Substitutions in a nanobody against an antibiotic biosynthesis monooxygenase

The target is an antibiotic biosynthesis monooxygenase from Epsilonproteobacteria.

Target sequence: MVTVFTKFPVKPEFKEEYTAHLKEAVKKHNIEDQAGCTAMNLLAPQSNPMTGENNTFIIETVWENMKSFMAYTQSDAFKKSHENMPPMEWFAGRPSVEVYETID

Starting nanobody, numbered sequentially rather than by an antibody scheme: QVQLVESGGGLVQAGGSLRLSCAASRYIENVIFMAWFRRAPGKEREFVAAIFAVNGATYYADSVKGRFTISRDHAKNTVSLQMNSLRPEDTAVYYCAIGAWVVVDGDFLLILYWGQGTRVTVSA

The two are predicted to dock like this:
Amino acid sequence: MVTVFTKFPVKPEFKEEYTAHLKEAVKKHNIEDQAGCTAMNLLAPQSNPMTGENNTFIIETVWENMKSFMAYTQSDAFKKSHENMPPMEWFAGRPSVEVYETID
Amino acid sequence: QVQLVESGGGLVQAGGSLRLSCAASRYIENVIFMAWFRRAPGKEREFVAAIFAVNGATYYADSVKGRFTISRDHAKNTVSLQMNSLRPEDTAVYYCAIGAWVVVDGDFLLILYWGQGTRVTVSA
Repeated sequence: MVTVFTKFPVKPEFKEEYTAHLKEAVKKHNIEDQAGCTAMNLLAPQSNPMTGENNTFIIETVWENMKSFMAYTQSDAFKKSHENMPPMEWFAGRPSVEVYETID
Repeated sequence: QVQLVESGGGLVQAGGSLRLSCAASRYIENVIFMAWFRRAPGKEREFVAAIFAVNGATYYADSVKGRFTISRDHAKNTVSLQMNSLRPEDTAVYYCAIGAWVVVDGDFLLILYWGQGTRVTVSA
């Protein structure tokens, strides 16, 4: 199984707007409906004195294999979800993608 | 505007090796991943290998694991596929793809750039 973390560093003043955007985007374009997707979680950042300031939202998706994720990147659903991104001014930096395999 | 050009395809005997390369006509900023796909005659395009920019992680289709190696040259933003122990079933047109974040009219977009393909023929 392959887990994809898509990370969005959001400026503090836009956290509420971005949270609302994510909730609405899931209603319209639920990635869990894609072939080979087994889970999706929307993760909001938490800041505390031990770990410091954290302003990064994460969309976590879990796939049966890399083939399934790569097929999704070629789909119309992927193109549509990435054409309606929030304004660039909401972000503190570029989105990034990290990929992990499950250890069994 | 950006064009990807594959090279290194050709005819090779089973058990042989080829190295494919992919170059972009312009430097591509904000690369997320680079990948190889292939299409055999009469079949759909299928995933072969990928390398991710952030952690350098590599992924392979089951049919090529242990035989193919994807690699990236950060300085040139090029991707290569070393293909060893080739089989007749590896006969296909091979395409490189690059996924990148692009800024258009103040928005981030994820764009997939595609090459035109290079033909690999593996004879028995």

All structures and binding outcomes described here are computed predictions, not measurements.

When V54A/F108T/L109I is introduced into the starting nanobody, predicted binding declines. In the starting complex, F108 of CDR3 lies against target M88, F91, R94 and P95, while binder V54 and L109 only graze the surface. The mutant cannot be placed on the target with confidence, so there are no new contacts to read. Trading a well-packed ring for a small polar threonine is the likeliest cause, but the three substitutions are not separated, and none is kept.

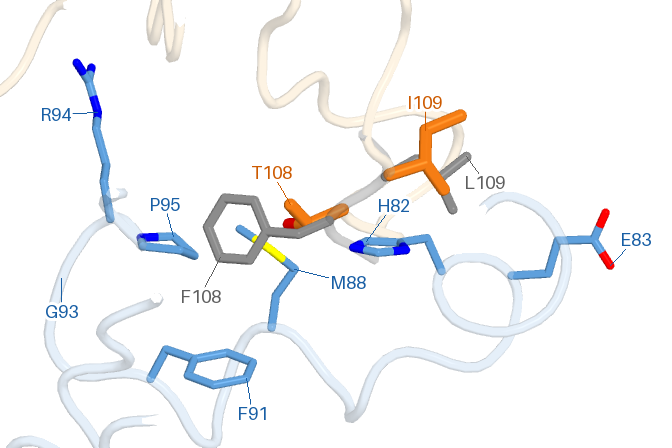
F108T and L109I near target H82, M88, F91, R94 and P95, with old side chains in gray, new ones in orange and target residues in blue. Only one of the repeated predictions is pictured each time, with dashes for its possible hydrogen bonds; the text counts only contacts that most of the models share.

For predicted binding, G106N is inconsequential. This CDR3 glycine makes a main-chain hydrogen bond with the backbone of target M88, and asparagine makes the same one. The bond needs no side-chain atoms, which probably explains the tolerance. The starting design stays.

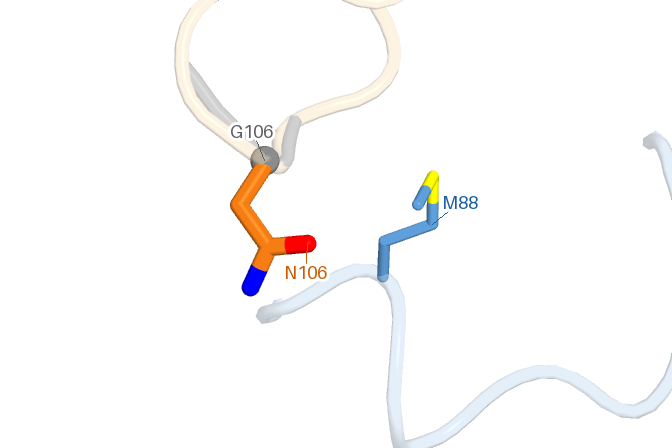
G106N beside target M88.

Computationally, the nanobody carrying D107V binds far better than the starting design. The CDR3 aspartate only skims the target loop from M85 to M88, whereas valine packs against M85. That loop consists of methionines and prolines, which offer a carboxylate little in return for the water it would shed, so removing the acid may matter as much as adding the valine. Elsewhere, binder Y59 now reaches target V2 and binder W101 reaches target T6 and R94, although binder L110 stops packing against target H82. D107V is carried forward.

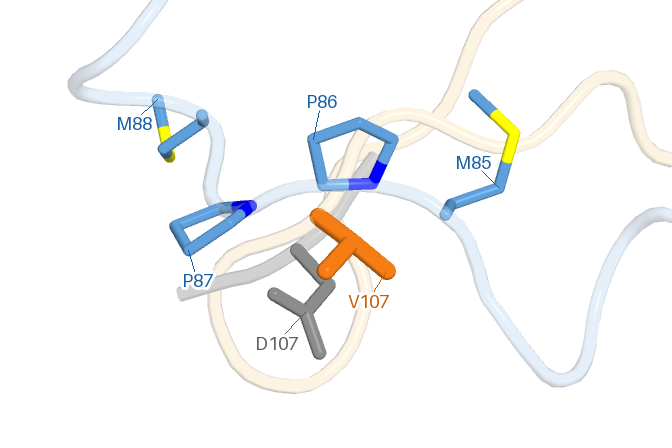
D107V beside target M85, P86, P87 and M88.

F108L is predicted to be strongly unfavorable. In the best design so far, the phenylalanine touches target M88, F91, G93, R94 and P95, and leucine retains only M88 and P95. Other contacts shift in both directions. Since leucine is also hydrophobic, I infer that this site needs the breadth and flat face of an aromatic ring. F108 stays.

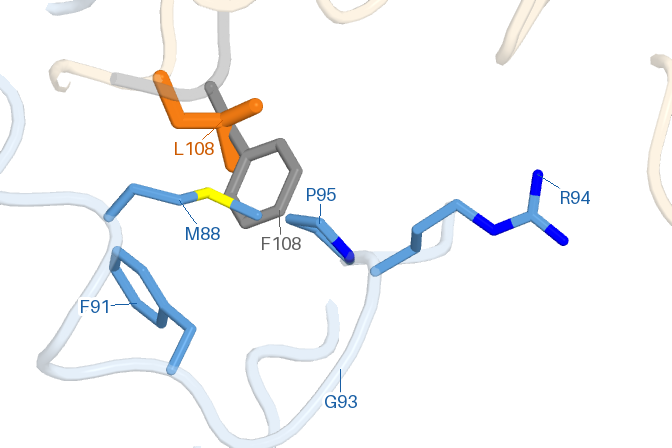
F108L among target M88, F91, G93, R94 and P95.

Set against the best design so far, the Y59I/G106V/L109N mutant is predicted to bind far worse. It alters the CDR2 tyrosine that covers target V2, M66, V99 and E101, the glycine bonded to target M88, and a leucine that now rests on target H82 and M85. No reliable complex emerges. Losing the ring, restricting the loop backbone or making a packed side chain polar could each contribute, and the set is dropped.

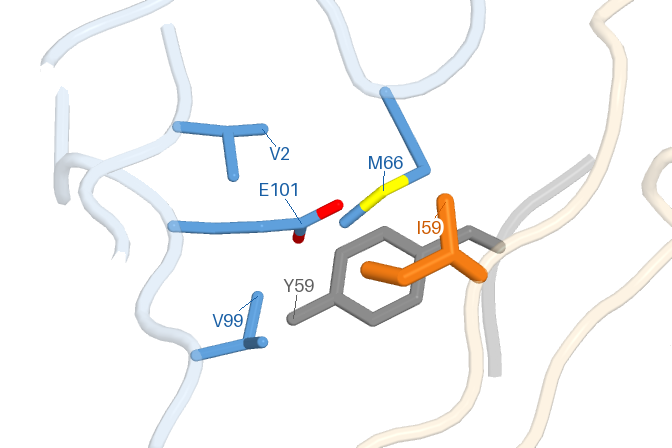
Y59I with target V2, M66, V99 and E101.

With N30D/G106L/F108W introduced, predicted binding holds steady. In CDR1, aspartate exchanges the asparagine's hydrogen bond to target R94 for a salt bridge. Binder L106 keeps the backbone bond to target M88 and adds packing against it, while binder W108 contacts target M88, R94 and P95 but not F91 or G93. These changes could be individually neutral or could cancel, and the mutant is not adopted.

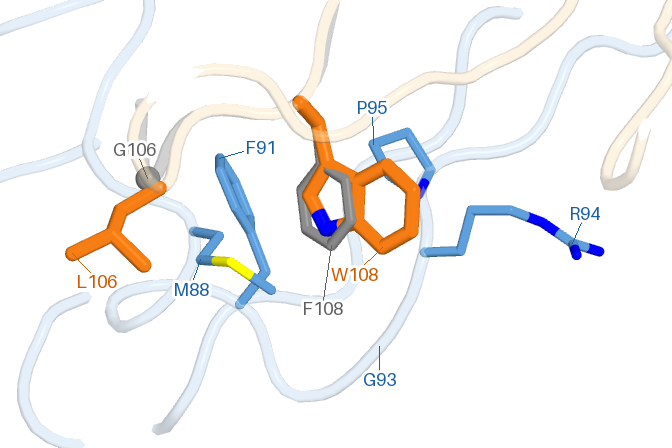
F108W and G106L with target M88, F91, G93, R94 and P95.

For modelled binding, F52Y/F108I/L109I is very harmful. Beforehand, F52 of CDR2 sits on the nonpolar target residues M66, M70 and V99, where an added hydroxyl might be awkward. The mutant has no trustworthy placement, so the blame cannot be apportioned. Still, it removes the ring at binder position 108, and leucine has already shown how costly an aliphatic replacement can be there. It is discarded.

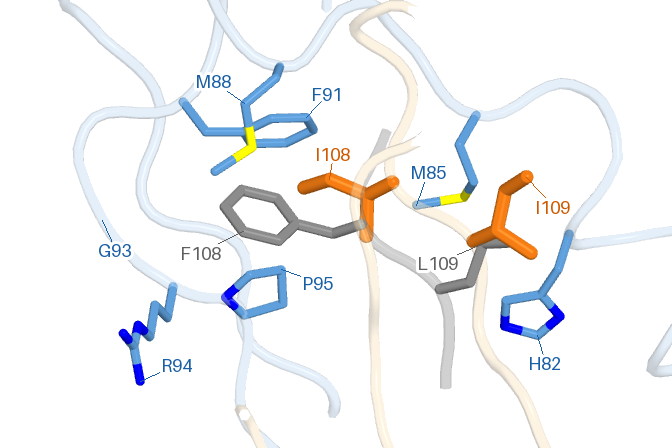
F108I and L109I near target H82, M85, M88, F91, R94 and P95.

In the calculation, the N30Y mutant binds comparably to the best design so far. Tyrosine still lies against target R94 but gives up the asparagine's hydrogen bond, and binder W101 loses its packing with target T6 and R94. The hydrogen bond from position 30 seems to be worth little, as is common for polar contacts that compete with water. N30Y is not taken up.

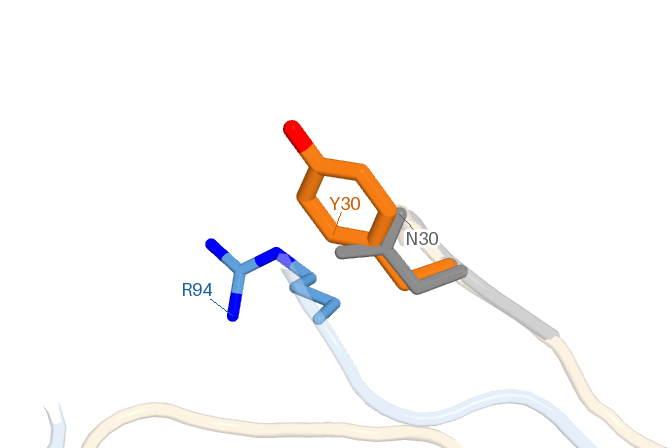
N30Y beside target R94.

Y59I on its own is strongly unfavorable in the prediction. Isoleucine still meets target M66, V99 and E101 but falls short of V2. The surrounding interface also readjusts: CDR2 gains contacts with target V97 and E98, while binder F37, F52 and W101 lose target Q74, M70 and T6, respectively. The long, flat tyrosine may help set how the whole nanobody sits, and it is retained. This substitution alone could account for the poor result of Y59I/G106V/L109N, though that does not clear its companions.

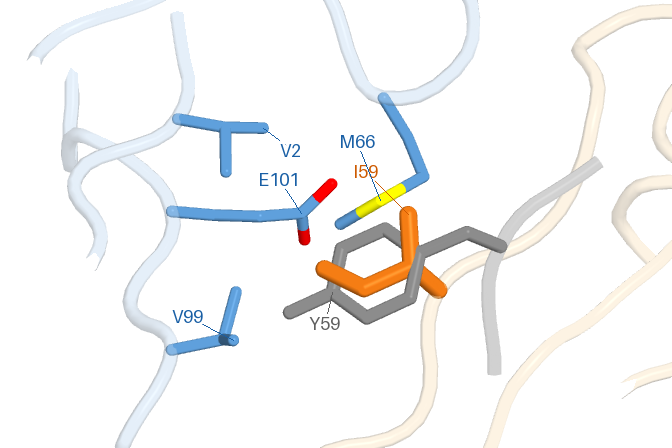
Y59I among target V2, M66, V99 and E101.

Compared with the best design so far, the single F108W mutant is judged better in predicted binding. The contacts do not explain the gain, since tryptophan touches target M88, R94 and P95, all of which phenylalanine already reached along with F91 and G93. The broader indole may simply bury more surface, which would fit the losses with smaller side chains. The result also suggests that N30D, G106L or both offset this benefit earlier. F108W joins D107V.

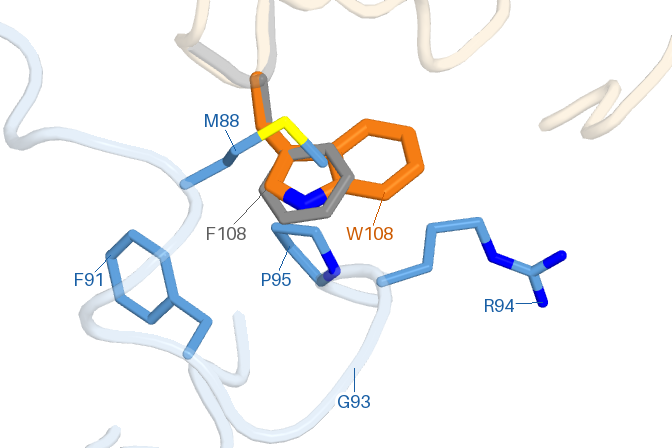
F108W among target M88, F91, G93, R94 and P95.

When N30G/V107R/L110P is added, predicted binding improves. Binder G30 all but lets go of target R94. Binder R107 keeps the packing against target M85 and adds a hydrogen bond to its backbone, a combination that suits arginine's aliphatic stem and donor-rich tip. Binder P110 rests on target F78 and H82, where leucine had packed against F78 and made a backbone hydrogen bond to H82, and proline may also stiffen CDR3. Farther away, CDR2 gains target F69, V97 and E98, while binder L112 leaves target T73. No one substitution can take the credit, and all three are carried forward.

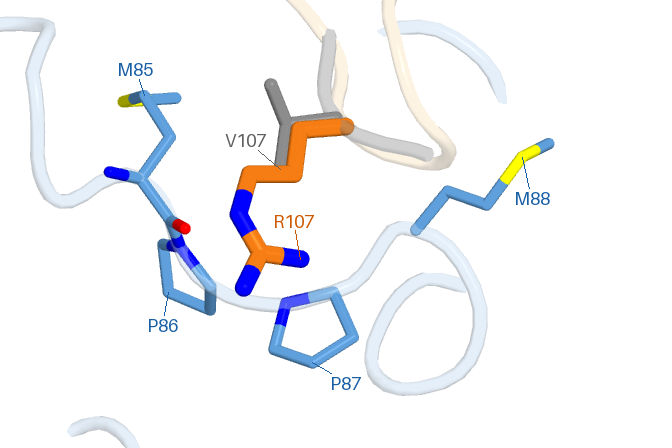
V107R beside target M85, P86, P87 and M88.

I32F/A50G/V103T is harmful to predicted binding. Binder positions 32 and 103 keep their respective partners, target V97 and M88, and glycine at 50 loses only a marginal contact with target M70. The more suggestive changes are indirect: binder W101 swaps its hydrogen bond to the backbone of target P95 for one with R94, and binder F47 loses target K67. The nanobody may be seated a little differently, though I cannot say which substitution is responsible. None is kept.

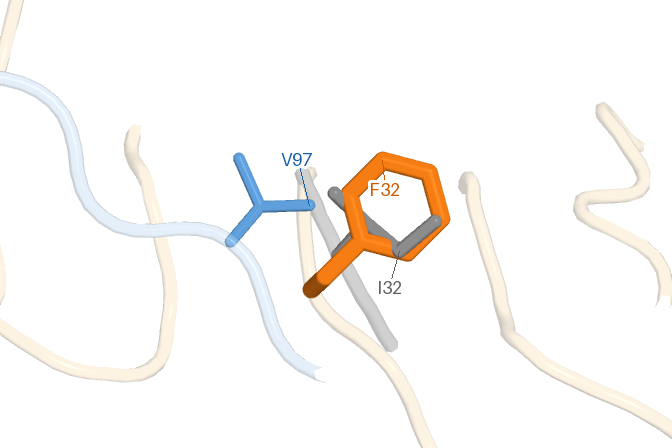
I32F beside target V97.

Computationally, the nanobody carrying V103I binds about as well as the best design so far. Either side chain at this CDR3 position leans on target M88, and the extra carbon finds no new partner. Valine remains.

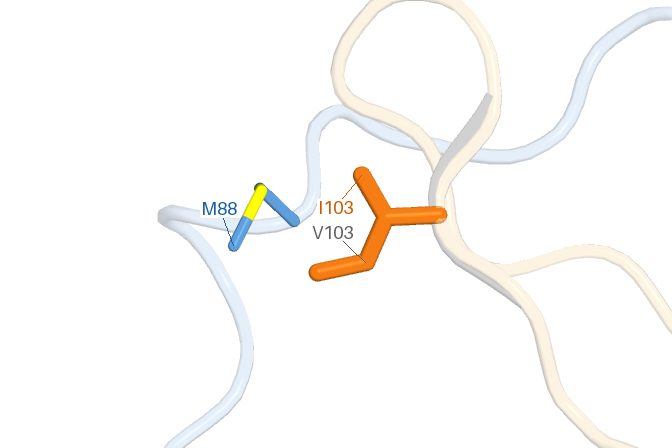
V103I beside target M88.

The predicted effect of P110G is unfavorable. Glycine scarcely reaches target F78 and H82, against which the proline ring was packed, and a new hydrogen bond from binder R107 to the backbone of target E83 does not make up the difference. Lost packing and a floppier CDR3 are both plausible causes. Proline stays, although this comparison does not tell us whether it beats the original leucine.

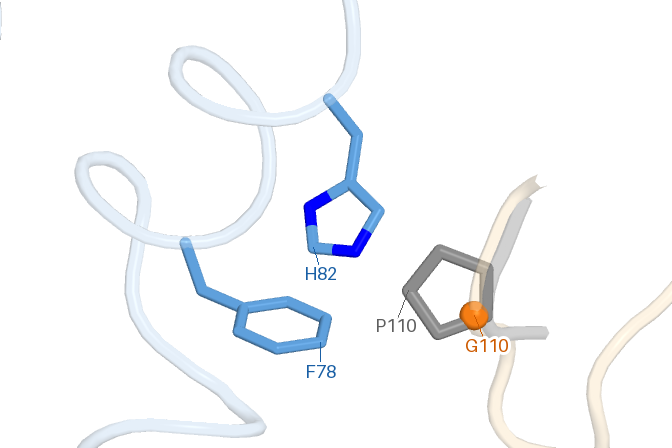
P110G with target F78 and H82.

Weighed against the best design so far, V54Y comes out equivalent in predicted binding. Tyrosine at this CDR2 position lies against target E98, as valine does. Framework R45 gains a hydrogen bond to target Q74, but binder N55 and Y59 lose theirs to the backbone of target V99, and binder F52 loses target V97. Gains and losses may roughly balance, and valine is retained.

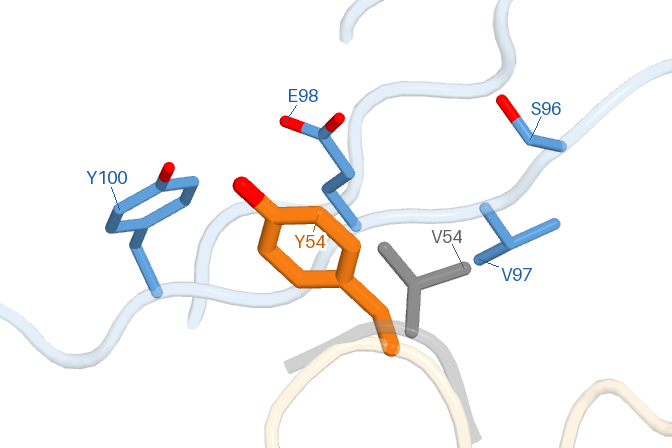
V54Y near target S96, V97, E98 and Y100.

On introducing F33L/N55V/L112E, predicted binding declines. Binder L33 still contacts target M70, and binder E112 makes a hydrogen bond to target Q74, which leucine only brushed. Valine at 55, however, cannot replace the asparagine's hydrogen bond to the backbone of target V99. Binder F47 also loses target K67, and binder F52 loses target M70 and V97. Because V54Y shed the N55 bond at no net cost, I would not blame that bond alone, and the thinner aromatic packing may contribute. The set is dropped.

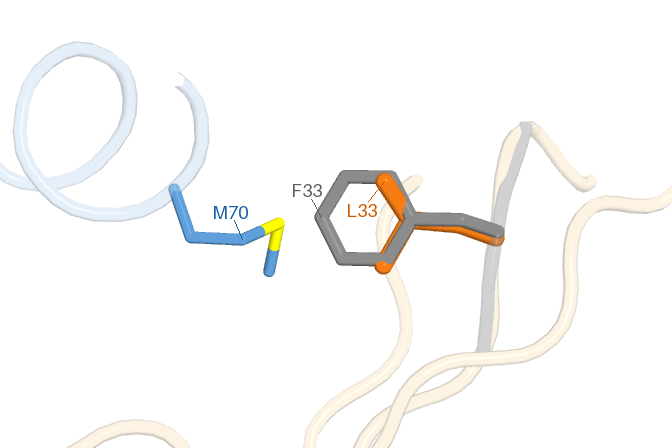
F33L beside target M70.

L112A makes no appreciable difference to predicted binding. This leucine near the end of CDR3 only brushes target Q74, and alanine has no persistent contact at all, so there appears to be little to lose. The best design so far is unchanged.

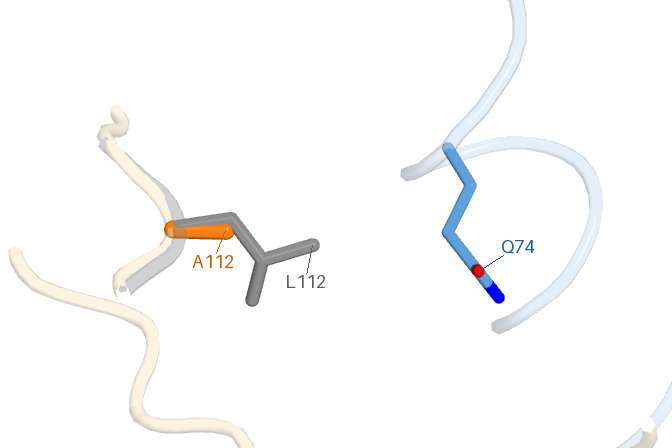
L112A near target Q74.

In the model, the nanobody carrying G30L/F52L/N55S binds less well than the best design so far. Binder F52 spans target M66, F69 and M70 on a helix and V97 and V99 on a strand, and leucine keeps only V99. Serine at 55 loses the bond to the backbone of target V99, as does binder Y59, which also leaves target V2. New contacts, including binder L30 against target R94, do not compensate. A loosened CDR2 is the natural reading, though the substitutions are not isolated, and none is adopted.

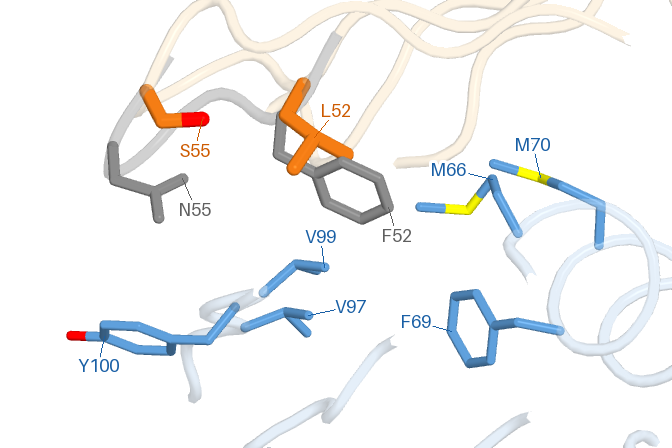
F52L and N55S with target M66, F69, M70, V97, V99 and Y100.

E29A has essentially no predicted effect. The CDR1 glutamate forms a salt bridge with target R94, which alanine hardly reaches. As with N30Y, a polar link from CDR1 to this arginine seems dispensable, perhaps because the attraction only just repays the cost of desolvation. E29 is left in place.

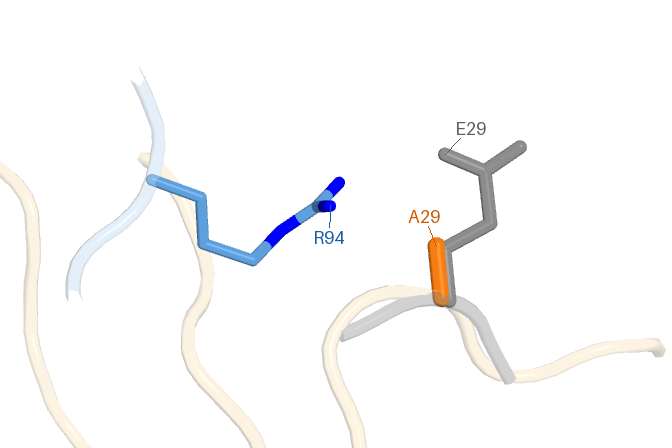
E29A beside target R94.

The best design overall carries N30G/D107R/F108W/L110P relative to the start. It is predicted to bind far better than the starting nanobody, and its interface is modelled with confidence.

Final sequence: QVQLVESGGGLVQAGGSLRLSCAASRYIEGVIFMAWFRRAPGKEREFVAAIFAVNGATYYADSVKGRFTISRDHAKNTVSLQMNSLRPEDTAVYYCAIGAWVVVDGRWLPILYWGQGTRVTVSA

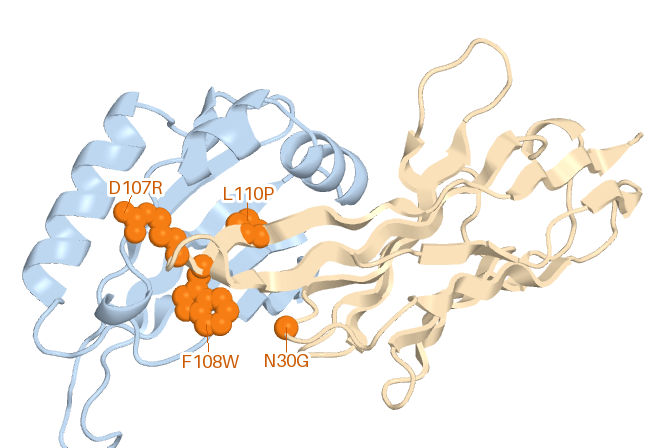
The final complex, with the target in pale blue, the nanobody in pale orange and the side chains that differ from the start as orange spheres.

The predictions favor a binder that lays aromatic side chains on two largely nonpolar areas of this target. At binder position 108, facing target M88, F91, G93, R94 and P95, tryptophan does better than phenylalanine, and leucine does far worse. At binder position 59, facing target V2, M66 and V99, tyrosine is strongly preferred to isoleucine. Binder F52 is probably worth keeping too, though it was changed only in combination. Binder W101, against target T6, F8, R94 and P95, and framework F37, F47 and W114, along the target helix from M66 to Q74, also form part of the interface but were never varied.

Next to target M85, the favored designs have valine or arginine at binder position 107 in place of aspartate. At binder position 110 they favor a residue that can pack against target F78 and H82, with proline preferred to glycine. Binder positions 29, 30, 54, 103, 106 and 112 each tolerate the single substitution tried there, without gain. The things to avoid are aliphatic replacements for the rings at 59 and 108, aspartate at 107, glycine at 110, and counting on polar contacts with target R94 to improve predicted binding.